# Side-chain requirements at a nanobody interface with AP-4-A phosphorylase

The target is an AP-4-A phosphorylase from the Terrabacteria group, or possibly one domain of it: MKGEIDMNCLFCNYDRSEIIAENELAFAILDRYPVNEGHTLIIPKRHFANFFEATRDEVIAIYSLMHEVKEMLDIQYEPTGYNVGINIGYDAGQTIMHLHVHLIPRYKGDVEDPRGGIRKLKDELVPYEG

The starting binder is a 120-residue nanobody: EVQLAESGGGLVEPGGSLRLSCAASGRTSSIILMGWGRQAPGKQRELVATIWGKGVTYYVDSVKGRFTISRDNAKNTVYLQMNSLKPEDTAVYYCNALIPLRGGGLEPSWGQGTQVTVSS

Folding the sequences together gives this model.
Amino acid sequence: MKGEIDMNCLFCNYDRSEIIAENELAFAILDRYPVNEGHTLIIPKRHFANFFEATRDEVIAIYSLMHEVKEMLDIQYEPTGYNVGINIGYDAGQTIMHLHVHLIPRYKGDVEDPRGGIRKLKDELVPYEG
Amino acid sequence: EVQLAESGGGLVEPGGSLRLSCAASGRTSSIILMGWGRQAPGKQRELVATIWGKGVTYYVDSVKGRFTISRDNAKNTVYLQMNSLKPEDTAVYYCNALIPLRGGGLEPSWGQGTQVTVSS
């Protein structure tokens, strides 16, 4: 059975009155421990952990909802950039085994040197010619 | 931290209108968004509408075009104008506010609720 509810999963049992937006296959919530103001999680309604297990319709739904939320965040916070990312598997930092896509607003000066972005995943910038 | 006081619920016939109000007090400058949820008998509380500090709004599909959320920032009050009410709108309506926790994280704050009954 695909797409079943896991009674121990935070996102399967998320209080639906506390979502900020949704569509047919996905919903959005504010991250409770935000990296920056407006940090949002985009979450498929079906319970599965790995982005590569998503159906085509789910990928479209996630992207469409992310775009709608981004428009709201643009108005509310006027961010100057975004990072989008997914932790897939324990060794990549996934702690809840229900897929969630991070949409992280970025602001001028929120880090001293923003260059490299996601290349800093291992605590330090992975060197590159930039 | 934040206290929420709802008013405006009542009994109304199908097709009628009601306006709900929610006044916030306390740490109101910390509020990220305010909104309304509702809980019908035997169901989970669900989102109805939200409004952010800069006025951006979101509505669930079942109320789009019928409900309007608005905010008076000077009074820290949000309103829900409910038009073209249907029996399916019958529920306890709760005001909420999302605020940062001391020490990190975000926490919703909820009011006590106001009953809306749509019945012929």

The site spans target residues Asp15 to Glu22, Leu30 to Pro34, and a helical face around Met72 and Gln76. In the starting complex, binder Trp52 in CDR2 lies against target Ile20, Leu30, Met72, Leu73, Gln76 and Tyr77. CDR3 reaches target Glu18, Leu30 and Arg32, while framework residues Arg45, Leu47 and Trp110 meet the loop around target Ser17. Numbering is sequential along each chain and follows no antibody scheme.

All structures and binding effects here are computed predictions, not experimental findings. Each step mutates the current lead, meaning the best design so far, and is judged against it.

## 1. Lys54Leu

Lys54Leu, in CDR2, is inferior by the score. Leucine keeps the backbone hydrogen bond and packing with target Gln76 but cannot form lysine's salt bridge to target Glu78. Losing a positive charge near that carboxylate may be the cost, although binder Arg45 and Leu47 also rearrange their contacts.

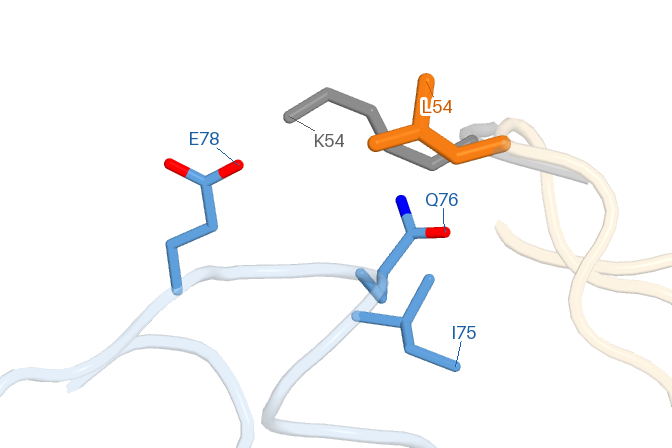
Lys54Leu beside target Ile75, Gln76 and Glu78, with the old side chain gray, the new one orange and the target blue. These views use one predicted model apiece and draw its polar contacts as dashes; the text goes by what most predictions agree on, which may be fewer bonds.

## 2. Leu106Met

By the score, Leu106Met in CDR3 is level with the starting design, which remains the lead. Methionine still touches target Leu30, though the backbone hydrogen bond to target Arg32 disappears. Another nonpolar side chain of similar size apparently serves here.

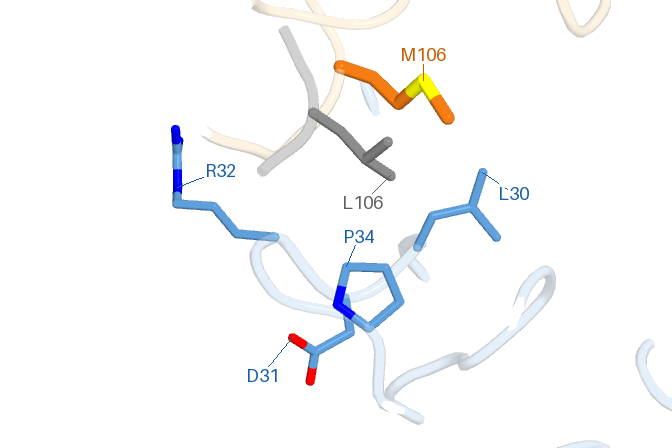
Leu106Met with target Leu30, Asp31, Arg32 and Pro34.

## 3. Gly105Pro

Gly105Pro is superior by the score and becomes the current lead. This CDR3 glycine only grazes target Arg32 and Tyr33, whereas the proline ring rests against both. Binder Glu107 also gains a salt bridge to Arg32, while binder Arg45 loses a backbone hydrogen bond to target Ser17. Proline probably helps by supplying contact surface, and it may also steady the loop.

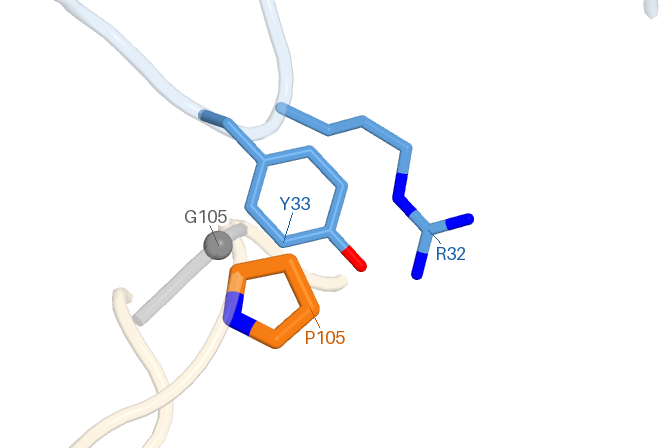
Gly105Pro with target Arg32 and Tyr33.

## 4. Tyr58Phe

The score finds Tyr58Phe, in CDR2, inferior. Tyrosine lies against target Ile20 and Ala21 and hydrogen-bonds to the backbone of target Glu22. Phenylalanine, lacking the hydroxyl, loses that bond and the Ile20 contact, and sits against target Ala21, Glu22, Glu68 and Met72. Binder Arg45 also loses its salt bridge to target Asp15. The hydroxyl may hold the ring in a position that wider contact cannot make up for.

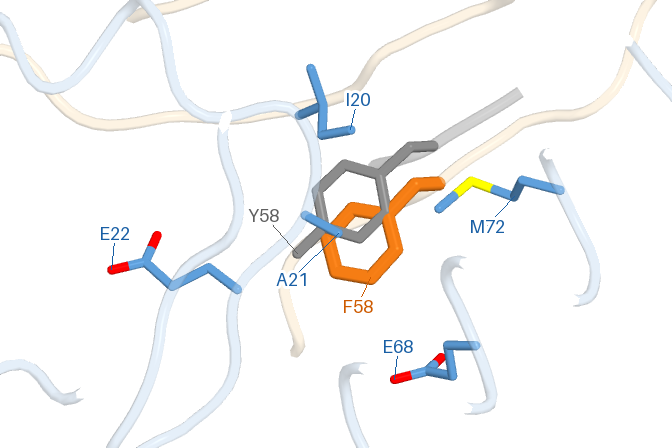
Tyr58Phe among target Ile20, Ala21, Glu22, Glu68 and Met72.

## 5. Pro105Leu

Pro105Leu proves inferior by the score. Leucine touches the same target residues as proline, Arg32 and Tyr33. Elsewhere, binder Trp52 loses target Met72, while the framework gains backbone hydrogen bonds and binder Leu106 reaches target Pro34. These mixed changes offer no clear explanation.

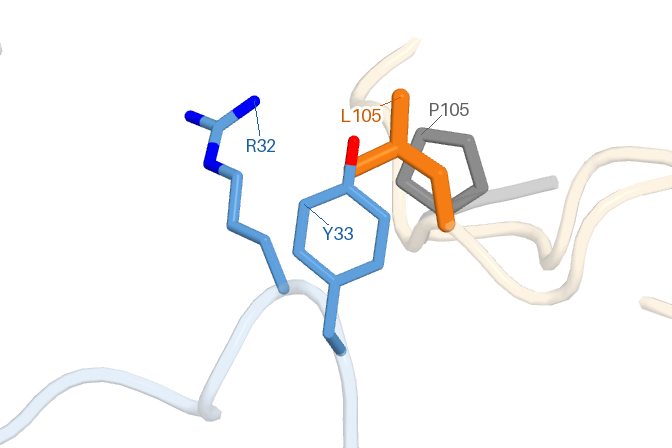
Pro105Leu with target Arg32 and Tyr33.

## 6. Leu33Val

In CDR1, Leu33Val gives a design that is inferior by the score. Leucine brushes target Ile20 and Leu30, and the shorter valine brushes only Ile20. Binder Arg45 also loses its bonds to target Asp15 and Ser17, though it gains one to target Arg16. The local contact is so light that the penalty may be indirect.

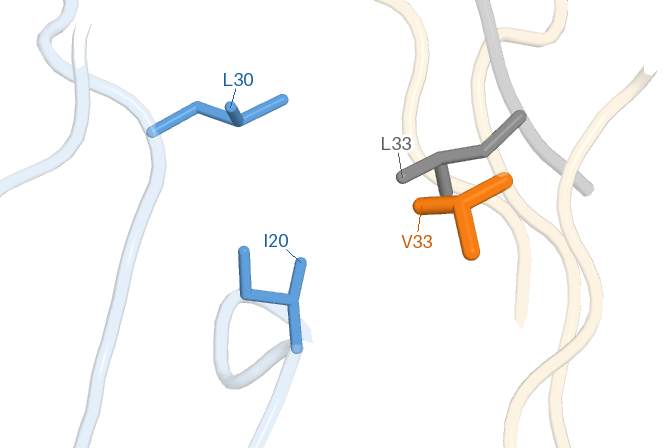
Leu33Val near target Ile20 and Leu30.

## 7. Tyr58Asn

Tyr58Asn is far inferior by the score. Asparagine touches only target Met72, giving up both the packing against target Ile20 and Ala21 and the hydrogen bond to target Glu22. Binder Trp110 also loses a hydrogen bond to target Glu18. Set beside the milder penalty for phenylalanine, this suggests that the ring and the hydroxyl each contribute.

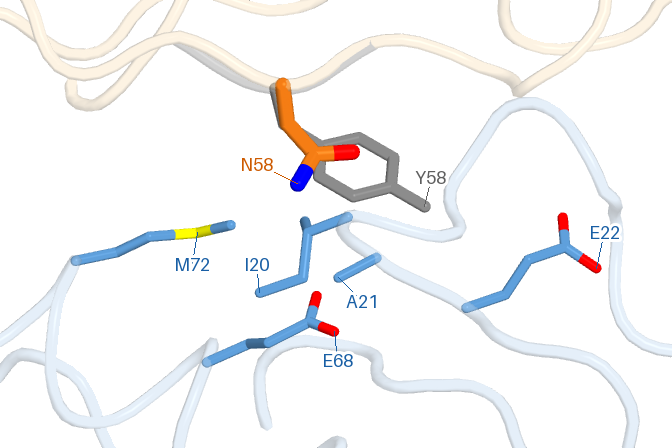
Tyr58Asn among target Ile20, Ala21, Glu22, Glu68 and Met72.

## 8. Asn96Tyr

With Asn96Tyr in CDR3, the score is essentially unchanged, and the mutation is not kept. Asparagine has only a glancing contact with target Ser17, while tyrosine lies against target Glu18. There seems to be room for a ring, but filling it brings no evident benefit.

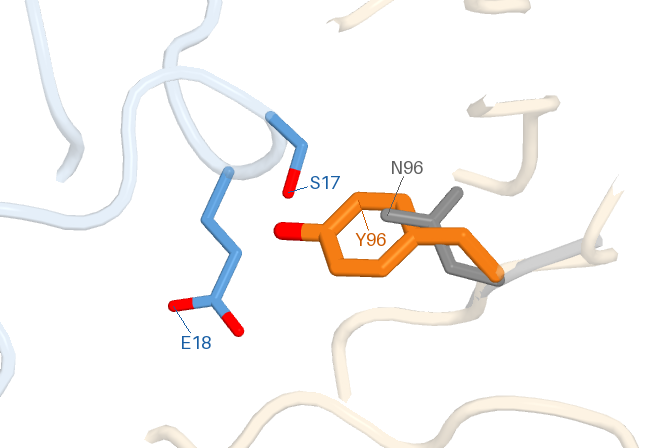
Asn96Tyr near target Ser17 and Glu18.

## 9. Leu106Lys

Leu106Lys is inferior by the score. In the current lead, leucine lies against target Leu30 and Arg32 and hydrogen-bonds to Arg32 through its backbone. Lysine makes no lasting contact, the binder settles in a different position, and binder Arg45 loses its bonds to target Asp15 and Ser17. A positive charge is plausibly unwelcome between a nonpolar leucine and an arginine.

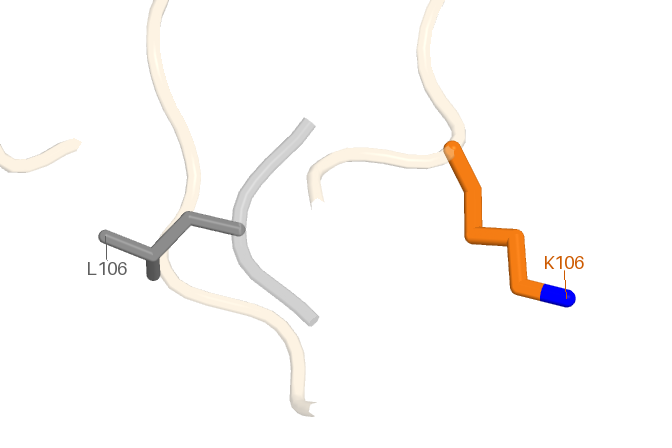
Leu106Lys, with the old binder laid onto the new pose and no target residue close enough to draw.

## 10. Lys54Asn

By the score, Lys54Asn is far inferior. Asparagine keeps the interactions with target Gln76 and adds packing and a hydrogen bond to the backbone of target Ile75, so the contacts do not explain the drop. Lysine's salt bridge to target Glu78 is already absent in the current lead. Both replacements at this position remove a positive charge, however, so longer-range attraction may matter.

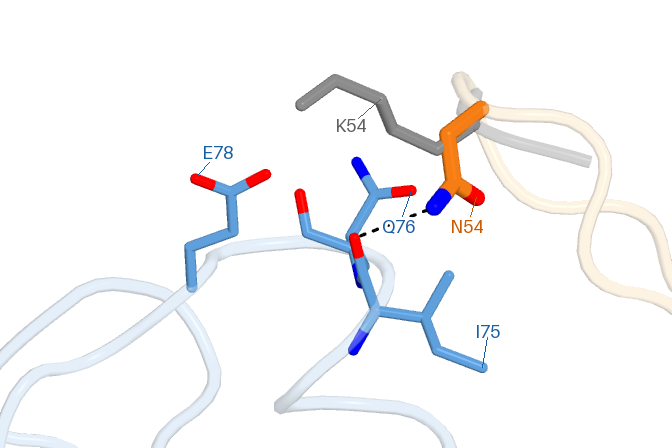
Lys54Asn beside target Ile75, Gln76 and Glu78.

## 11. Leu106Arg

Leu106Arg comes out inferior by the score. Like lysine, arginine keeps none of leucine's contacts with target Leu30 and Arg32, and binder Arg45 again loses its bonds to target Asp15 and Ser17. The repetition supports the inference that a cation suits this spot poorly.

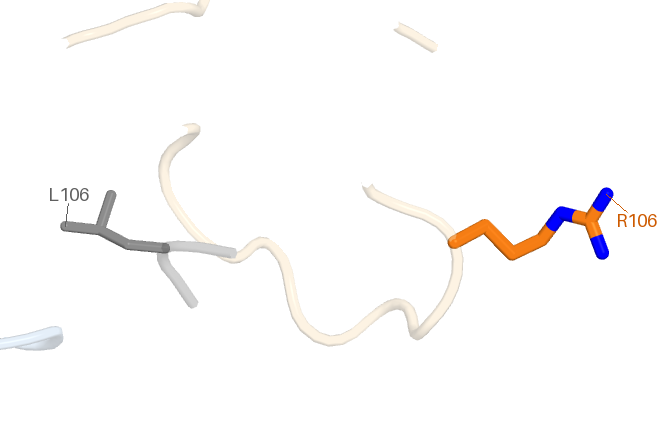
Leu106Arg, with the old binder laid onto the new pose and no target residue within drawing range.

## 12. Leu106His

The score rates Leu106His inferior to the current lead. Histidine still touches target Leu30 but loses the packing and hydrogen bonds with target Arg32, and binder Arg45 suffers the same losses as with lysine and arginine. Since histidine is mostly uncharged and methionine was tolerated in the starting design, the preference appears to be for an aliphatic, nonpolar side chain.

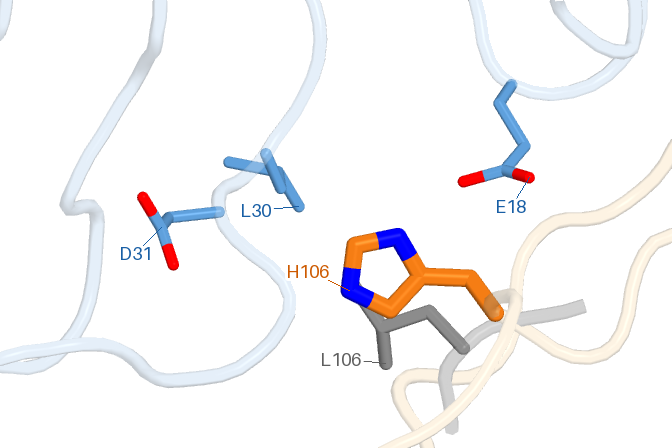
Leu106His near target Glu18, Leu30 and Asp31, with the old binder laid onto the new pose.

## 13. Pro108Tyr

Pro108Tyr, in CDR3, is superior by the score and joins Gly105Pro in the current lead. Proline simply rests against target Glu18. Tyrosine keeps that contact and adds a hydrogen bond to the Glu18 backbone, while binder Leu47 loses touch with target Ser17. The gain probably comes from a longer side chain that can both cover the target and donate a hydrogen bond.

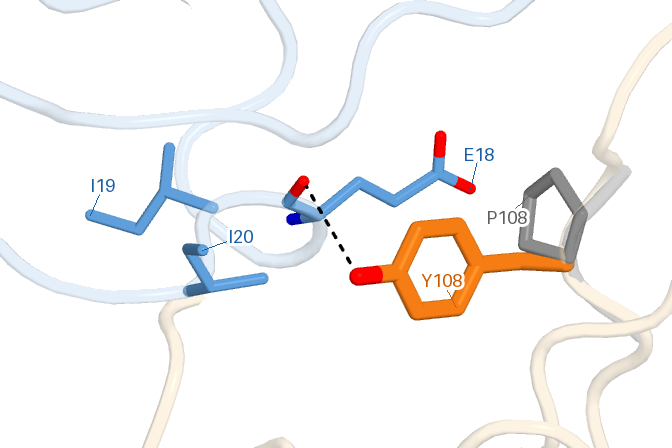
Pro108Tyr with target Glu18, Ile19 and Ile20.

## 14. Pro105Leu

Made now alongside Tyr108, Pro105Leu is equivalent by the score, and proline stays. Leucine again touches target Arg32 and Tyr33, while binder Arg45 loses its salt bridge to target Asp15. The same mutation was inferior in step 5, so proline's advantage seems to depend on the surrounding sequence, and rigidity may not be essential.

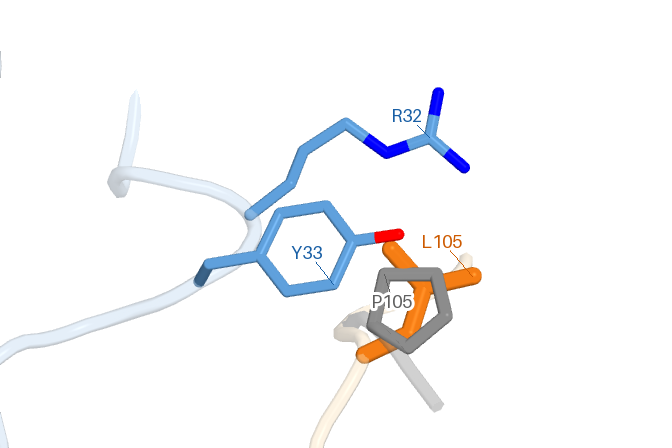
Pro105Leu beside target Arg32 and Tyr33.

## 15. Gly53Thr

Gly53Thr, in CDR2, makes no real difference to the score and is set aside. Threonine preserves glycine's backbone hydrogen bond to target Gln76 and adds a side-chain bond to the same residue. The extra bond may merely replace one that these polar groups would make with water.

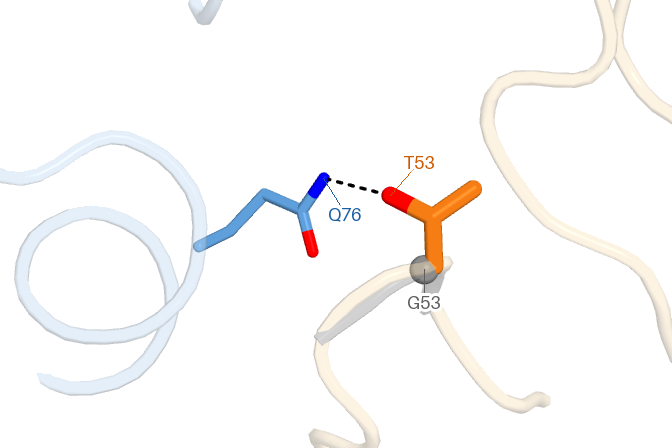
Gly53Thr with target Gln76.

## 16. Tyr108Leu

Tyr108Leu is inferior by the score. Leucine still lies against target Glu18 but cannot hydrogen-bond to its backbone. Proline and leucine both offer packing alone and both rank below tyrosine, which points to the hydrogen bond, although the aromatic ring may also contribute.

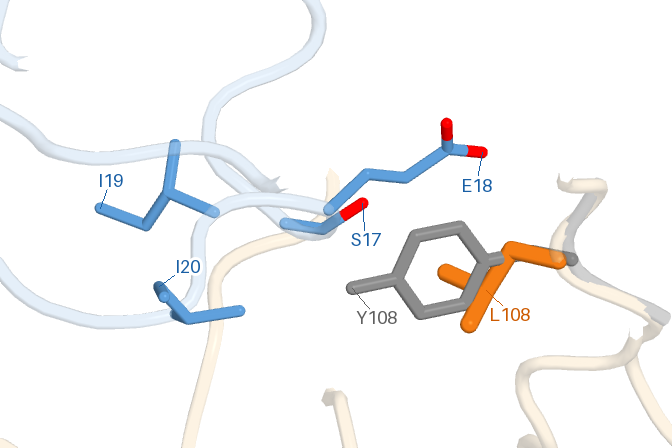
Tyr108Leu with target Ser17, Glu18, Ile19 and Ile20.

## 17. Ile32Val

Ile32Val, in CDR1, ties with the current lead by the score and is not adopted. Both side chains only skim target Leu30 and Tyr77, so one carbon fewer probably matters little. Binder Trp52 loses its contact with target Met72 without evident cost.

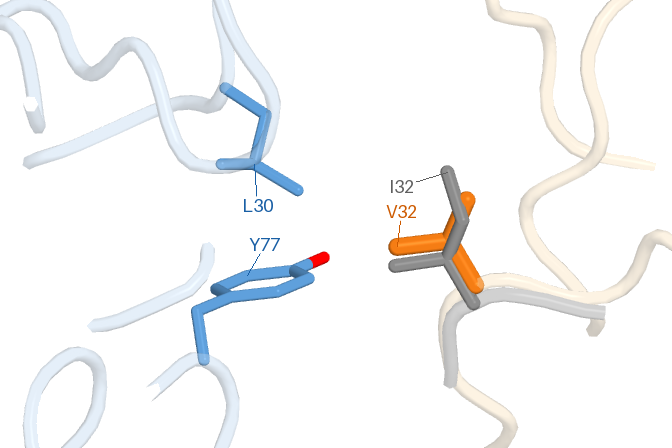
Ile32Val near target Leu30 and Tyr77.

## 18. Leu33Tyr

By the score, Leu33Tyr is comparable to the current lead, which is retained. The new tyrosine presses against target Ile20, which leucine only brushes, and binder Tyr108 gains contact with target Arg32. Binder Trp52, however, loses target Leu73 and Tyr77, so gains and losses may cancel.

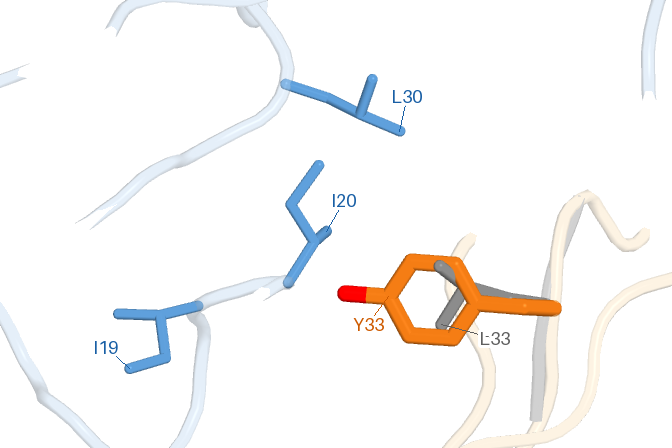
Leu33Tyr near target Ile19, Ile20 and Leu30.

## The final design and what the target favors

The best design overall is Gly105Pro+Pro108Tyr. It is far superior to the starting design by the score, and its interface is predicted with confidence.

Its sequence is: EVQLAESGGGLVEPGGSLRLSCAASGRTSSIILMGWGRQAPGKQRELVATIWGKGVTYYVDSVKGRFTISRDNAKNTVYLQMNSLKPEDTAVYYCNALIPLRGGPLEYSWGQGTQVTVSS

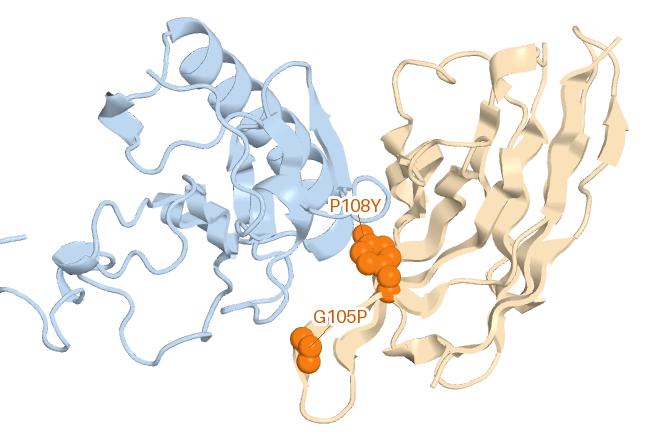
The final complex, with the target pale blue, the binder pale orange and the mutated side chains, Pro105 and Tyr108, as orange spheres.

In CDR2, the modelled interface centers on Trp52 and the largely nonpolar target surface beneath it, with binder Val56 against target Met72 and Ile75. Neither binder residue was mutated, so their importance is inferred from contacts alone, as is that of Leu98 and framework Arg45, Leu47 and Trp110. The predictions favor tyrosine at binder position 58, with its ring against target Ile20, Ala21 and Met72 and its hydroxyl at the Glu22 backbone. They also favor lysine at position 54, beside target Gln76, for reasons the contacts leave unsettled.

In CDR3, the predictions favor a nonpolar side chain at position 105, preferably proline, against target Arg32 and Tyr33. Position 106 suits leucine or methionine against target Leu30, and position 108 suits tyrosine bonded to the target Glu18 backbone.

The changes predicted to be worth avoiding are lysine, arginine or histidine at binder position 106, loss of the tyrosine at 58 or 108, leucine or asparagine at 54, and shortening Leu33 to valine. Extra contacts from positions 33, 53 and 96 bring no predicted gain, so a new contact is not in itself an improvement against this target.